Biochemist: The target is a DUF59 domain-containing protein from Rhodoplanes: MDDPHLLMALKDVLDPALGINIVDLGLVERARWTADGIEVEIALPPQCPASTPLLEQTRAVLDRRFPEARAIRIVRTERPWSLDRLTGPGLLALGSTDDDSDDPEPTIEASVLEAPGRSH

The starting nanobody, numbered sequentially along its chain, is: QVQLQESGGGLVQAGGSLRLSCKASGIIISENIMTWYRQAPGKERELVALIDPDGEILTVDSVKGRFTISRDNVQNTVYLEMNNLKPEDTAVYYCNALDVQILLQYWGQGTQVTVSS

Modelled complex:
Amino acid sequence: MDDPHLLMALKDVLDPALGINIVDLGLVERARWTADGIEVEIALPPQCPASTPLLEQTRAVLDRRFPEARAIRIVRTERPWSLDRLTGPGLLALGSTDDDSDDPEPTIEASVLEAPGRSH
Amino acid sequence: QVQLQESGGGLVQAGGSLRLSCKASGIIISENIMTWYRQAPGKERELVALIDPDGEILTVDSVKGRFTISRDNVQNTVYLEMNNLKPEDTAVYYCNALDVQILLQYWGQGTQVTVSS
Repeated sequence: MDDPHLLMALKDVLDPALGINIVDLGLVERARWTADGIEVEIALPPQCPASTPLLEQTRAVLDRRFPEARAIRIVRTERPWSLDRLTGPGLLALGSTDDDSDDPEPTIEASVLEAPGRSH
Repeated sequence: QVQLQESGGGLVQAGGSLRLSCKASGIIISENIMTWYRQAPGKERELVALIDPDGEILTVDSVKGRFTISRDNVQNTVYLEMNNLKPEDTAVYYCNALDVQILLQYWGQGTQVTVSS
């Protein structure tokens, strides 16, 4: 059973391409306290280029939010992503424009973040 | 290089019909979640309809029964058939592709649909 305080904290971890948190993307398979501390399982597509930054950000968020944890174990598994993994808020976030007008992210050829009206 | 090119927009009277097309290159549409969004002046962009790689379709309630998303995998083209158009359907319509293997998305340039009363 997932711990709601851990899940709330994990909403601070955003996928850099989609701008949606990993809980609402359905990437968190497990988040719980164990006898040794915190255990989190994150399921990412096999070729996801954001895996390393997401795992690093997850550790940083959990370290900051839960200094009492004696250990933090983050397990990455590989799982194809599909639309049914979205929560209701995740589906809503997927459909919305990024209308802060304008985080001026580099619109670099290597990154596919351009959209009409500057959505991310 | 991924490109999505929308076409088929225009001016139509209320109750009329239009068919939008989104021709894709640099991706395979059957390996992506293909989505139509729309954005009316002064409003946020909103999801209209999508089709996932398995062929599952989601259509928002405001257009359900009037709009139909489909795809032609041979032509690598996604369509939005819009029937019984209403003035509130007036918007720029955007094609989007989300690659589920890498969680990246691509946007088209948009096509204007204007429905006169």

Structural biologist: Every structure and binding effect here is computed rather than measured.

Biochemist: The first trial is Q101V, in the binder's CDR3. What does Gln101 touch?

Structural biologist: That is unclear, because the starting design cannot be placed reliably on the target. The variant is predicted to bind worse. Its placement is equally uncertain, so contacts offer no explanation, and the starting design remains the parent.

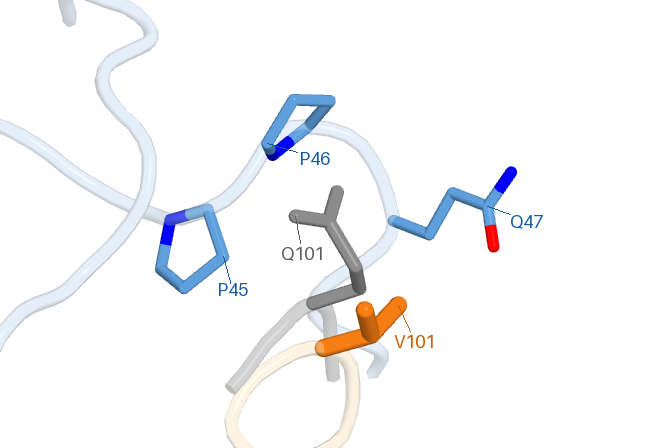
Q101V near target Pro45, Pro46 and Gln47, with the old side chain gray, the new one orange and target residues blue. Here and below, any dashes link polar atoms that lie close in one sampled model; a bond that most other predictions lack is treated as absent in the text.

Biochemist: What about I102T, next door?

Structural biologist: Ile102 also has no dependable contacts. Predicted binding is greatly improved, and this becomes the parent. The binder now adopts a credible pose, with Thr102 against target Gln47. A smaller, more polar side chain may suit that polar loop residue.

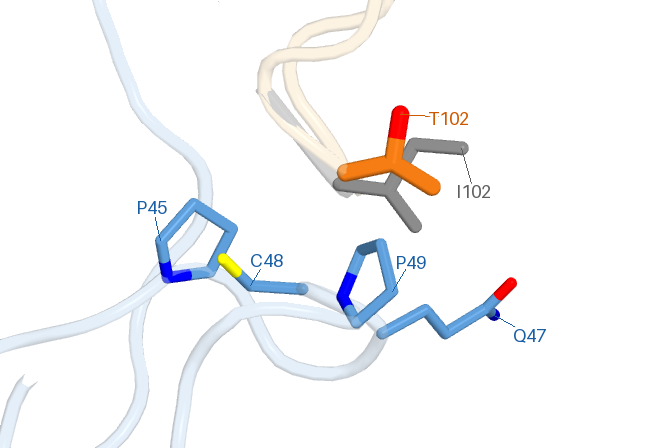
I102T near target Pro45, Gln47, Cys48 and Pro49, with the old binder laid onto the new pose.

Biochemist: How does V100F fare?

Structural biologist: Val100, in CDR3, rests against target Trp81, and their backbones share a hydrogen bond. The predicted effect is strongly negative. The pose becomes unreliable, perhaps because a phenyl ring is too bulky where the backbones must approach closely.

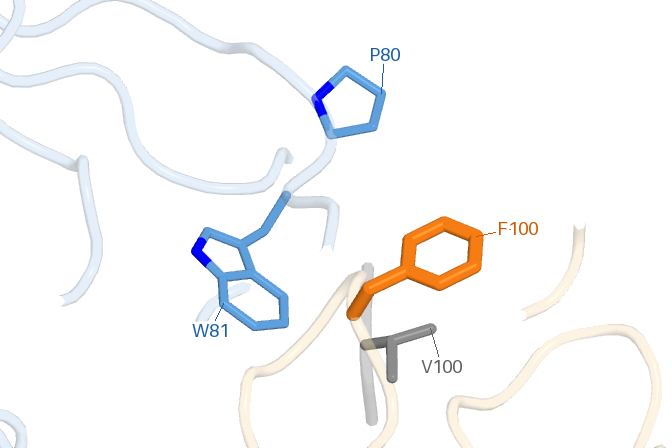
V100F beside target Pro80 and Trp81.

Biochemist: And L103P, in the same loop?

Structural biologist: Leu103 contacts the target's Leu18, Pro45 and Trp81, a hydrophobic cluster. The replacement is predicted to be severely damaging. No trustworthy pose remains; proline probably cannot reach across that cluster and may distort CDR3 here.

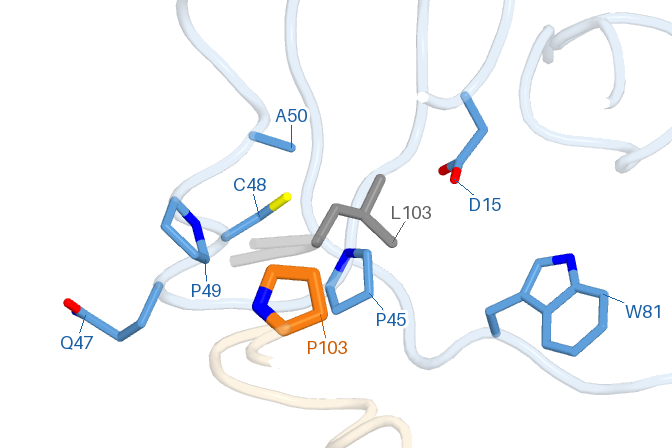
L103P among target Asp15, Pro45, Gln47, Cys48, Pro49, Ala50 and Trp81.

Biochemist: What happens with L104I?

Structural biologist: Leu104, also in CDR3, lies against target Pro49. The variant underperforms in silico. Isoleucine still touches Pro49, but the pose shifts, suggesting that branching nearer the backbone fits less comfortably.

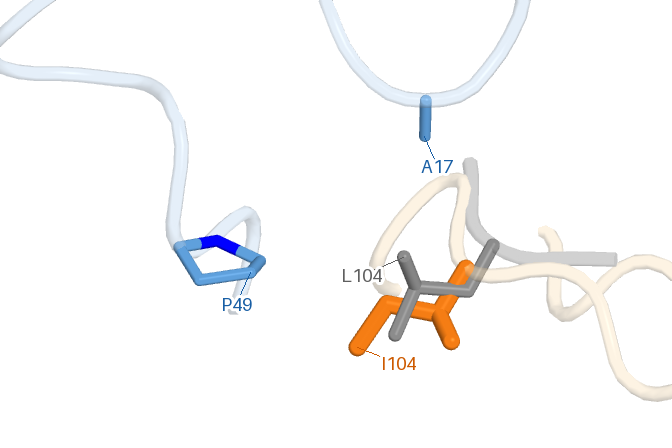
L104I with target Ala17 and Pro49.

Biochemist: What does V100D do?

Structural biologist: The parent's valine has its backbone hydrogen bond and side-chain contact with target Trp81. Predicted binding is sharply reduced. The binder loses its defined placement, plausibly because burying a carboxylate against an indole ring is costly.

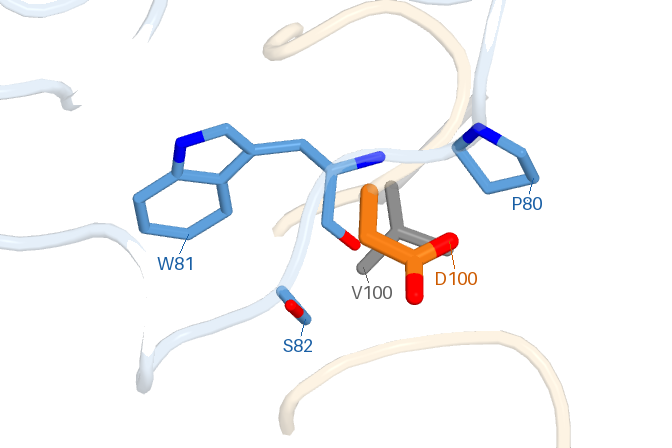
V100D near target Pro80, Trp81 and Ser82, with the variant laid onto the earlier design's pose.

Biochemist: And Q105K?

Structural biologist: Gln105, late in CDR3, leans on target Leu18. This variant is predicted to bind much worse. Again the pose is uncertain, and a positive charge may be unwelcome beside that hydrophobic residue.

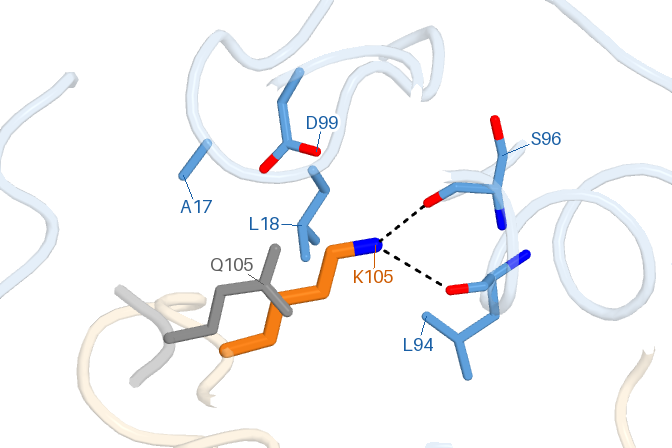
Q105K near target Ala17, Leu18, Leu94, Ser96 and Asp99.

Biochemist: How about Q101L?

Structural biologist: In this parent, Gln101 touches target Pro80 and forms backbone hydrogen bonds with Gln47 and Cys48. Predicted binding is essentially unchanged, so the parent stays. Leucine keeps those interactions and adds contact with target Pro46 and Gln47. The pose shifts, and binder Arg45 gains a salt bridge to target Asp99. The additions bring no clear benefit; the backbone bonds may be what matters most here.

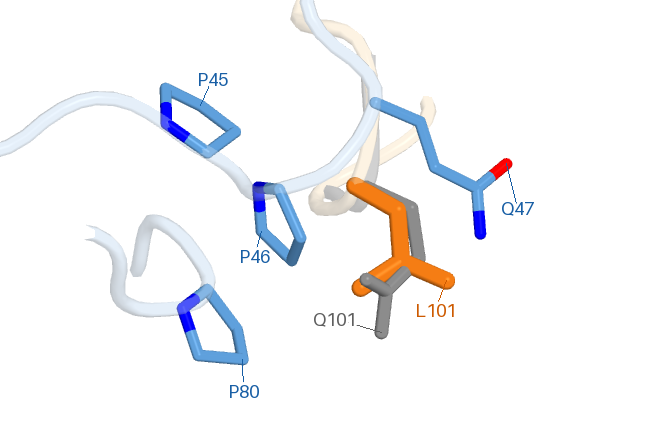
Q101L near target Pro45, Pro46, Gln47 and Pro80, with the old binder laid onto the new pose.

Biochemist: What comes of V100P?

Structural biologist: Val100 is still nestled against target Trp81, bonded backbone to backbone. The predicted effect is positive, making this the new parent. Proline preserves both interactions, although the pose moves and Ile33 in CDR1 loses touch with target Leu83. Its compact ring may suit the tryptophan while steadying CDR3. Lacking an amide hydrogen, it must accept the hydrogen bond through its carbonyl.

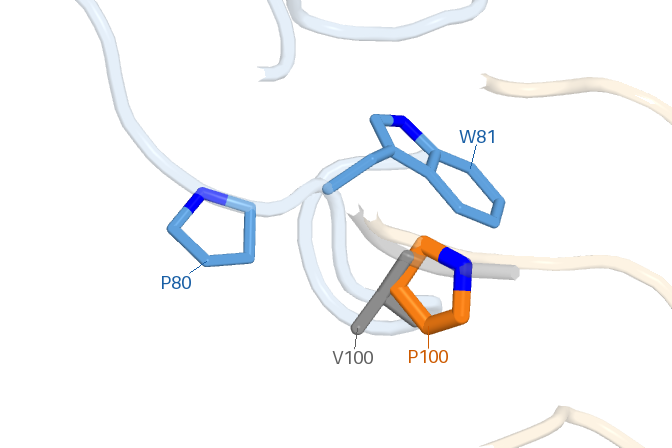
V100P beside target Pro80 and Trp81.

Biochemist: Then P100L?

Structural biologist: Pro100 sits against target Trp81 and holds that backbone bond. Leucine underperforms in silico. Both interactions survive, and binder Ile33 regains target Leu83, so the contacts don't explain the decline. Extra bulk or flexibility might.

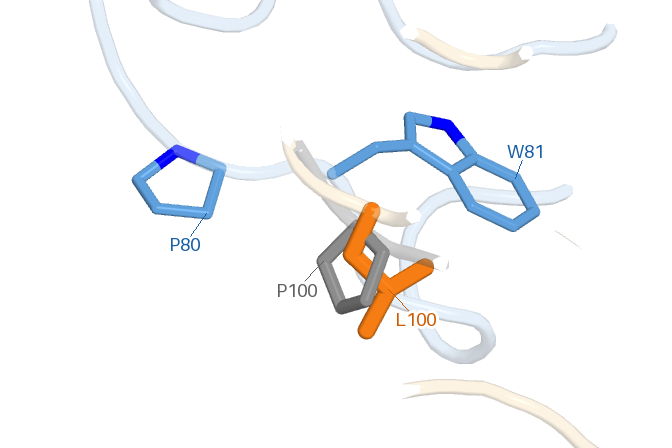
P100L beside target Pro80 and Trp81.

Biochemist: And P100S?

Structural biologist: This replaces the same proline next to target Trp81. The predicted effect is heavily negative. Serine keeps the backbone bond but loses the side-chain contact. Together, the variants suggest that this position needs a compact, nonpolar residue.

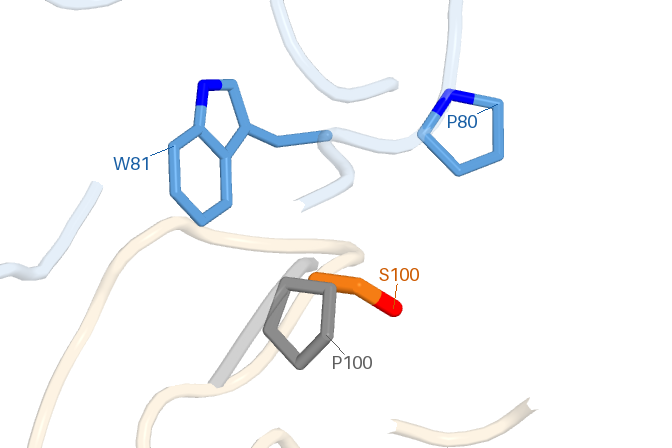
P100S beside target Pro80 and Trp81.

Biochemist: What about L104Q?

Structural biologist: Leu104 rests on target Pro49. The variant is predicted to bind worse. Glutamine still reaches Pro49, but its amide is probably a poorer partner for the nonpolar ring. Since isoleucine also falls short, shape seems to matter alongside hydrophobicity.

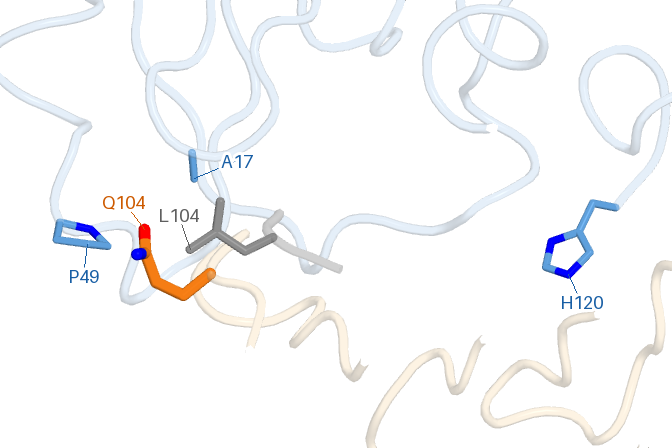
L104Q with target Ala17, Pro49 and His120.

Biochemist: How does Q105F turn out?

Structural biologist: Gln105 lies alongside target Leu18. The replacement is predicted to be highly damaging. Phenylalanine also contacts Leu18, leaving no obvious cause. Given the lysine result, the site may prefer a slender, neutral side chain that can hydrogen bond.

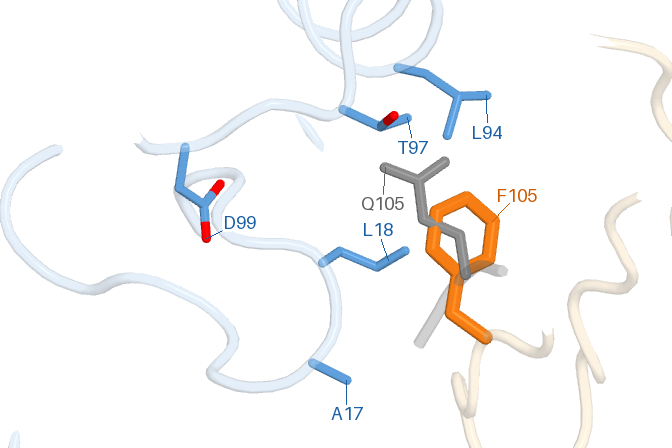
Q105F near target Ala17, Leu18, Leu94, Thr97 and Asp99.

Biochemist: And T102Y?

Structural biologist: Thr102 touches target Gln47. Predicted binding is reduced. Tyrosine contacts both Gln47 and Pro49, while binder Ile33 and Leu58 pick up target Leu83 and Pro116, respectively. However, Pro100 loses its backbone bond to target Trp81, and Gln101 loses both its bond to Gln47 and its contact with Pro80. The large ring probably pushes CDR3 out of position, consistent with threonine also beating the bulkier isoleucine.

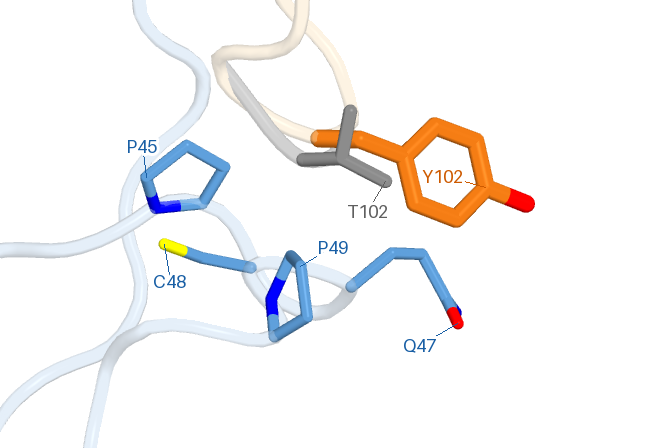
T102Y near target Pro45, Gln47, Cys48 and Pro49.

Biochemist: What does L98I do?

Structural biologist: Leu98, early in CDR3, contacts target Leu18 and Trp81. The replacement is predicted to be advantageous and is carried forward. Isoleucine keeps both partners, and binder Leu103 recovers a contact with Leu18 that had lapsed along the way. The different branching may help the two binder side chains fit together against this hydrophobic patch.

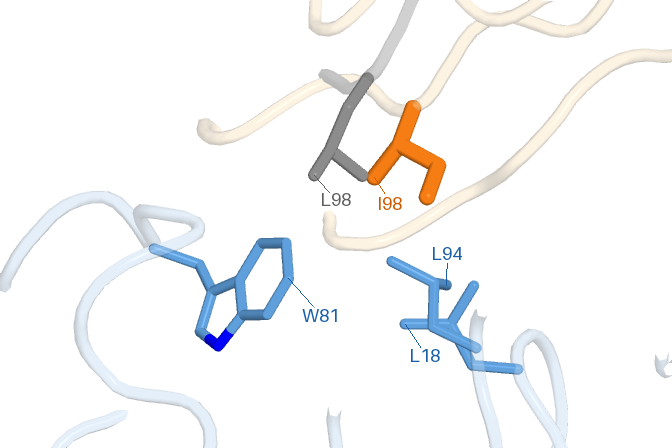
L98I with target Leu18, Trp81 and Leu94.

Biochemist: And L50T, in CDR2?

Structural biologist: Leu50 meets Leu83, in a target helix. The replacement is predicted to be tolerated, with no clear gain, so the parent is kept. Threonine only grazes Leu83, but binder Ile33 comes into contact with it and may compensate.

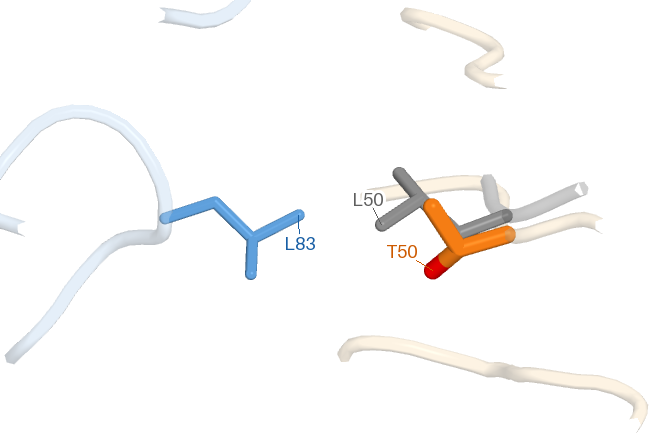
L50T beside target Leu83.

Biochemist: Which design comes out best overall?

Structural biologist: The one combining I102T, V100P and L98I. It far outperforms the starting design in silico, although its modeled interface is only moderately certain. Its sequence is: QVQLQESGGGLVQAGGSLRLSCKASGIIISENIMTWYRQAPGKERELVALIDPDGEILTVDSVKGRFTISRDNVQNTVYLEMNNLKPEDTAVYYCNAIDPQTLLQYWGQGTQVTVSS

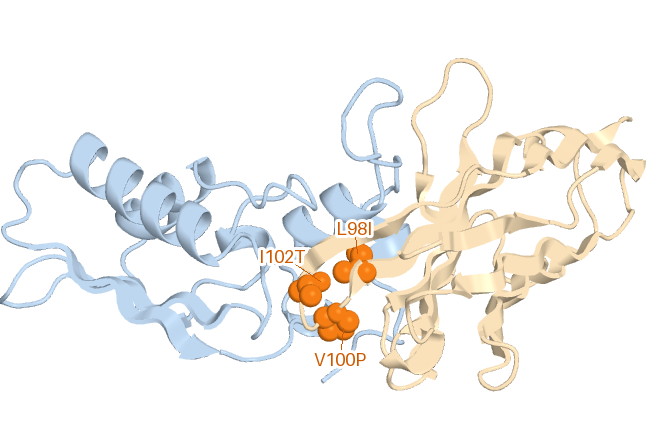
The whole final complex, with the target pale blue, the binder pale orange and side chains that differ from the start as orange spheres.

Biochemist: So what does this target want from a binder?

Structural biologist: The predictions favor a CDR3 that covers the target's hydrophobic Leu18 and Trp81 with aliphatic side chains, Ile98 and Leu103, the latter also reaching Asp15. They also favor backbone hydrogen bonds from Pro100 to target Trp81 and from Gln101 to target Gln47.

Position 100 does best with compact, nonpolar proline, though the final model shows only its backbone bond. Position 101 accepts glutamine or leucine, and 102 prefers small, polar threonine against target Gln47. Leucine suits 104, on target Pro49, and glutamine suits 105, where the final model has it touching target Leu18 and hydrogen bonding to the backbone of Ala17.

Outside CDR3, Ile33 contacts target Trp81, Leu50 makes a seemingly dispensable contact with Leu83, and framework Tyr37 and Leu47 hydrogen bond to the target backbone at Leu94 and Gly95, respectively.

The predictions disfavor aromatic bulk at 100, 102 and 105, aspartate or serine at 100, proline at 103, isoleucine or glutamine at 104, and lysine at 105. They favor preserving CDR3's close fit over adding contacts at its expense.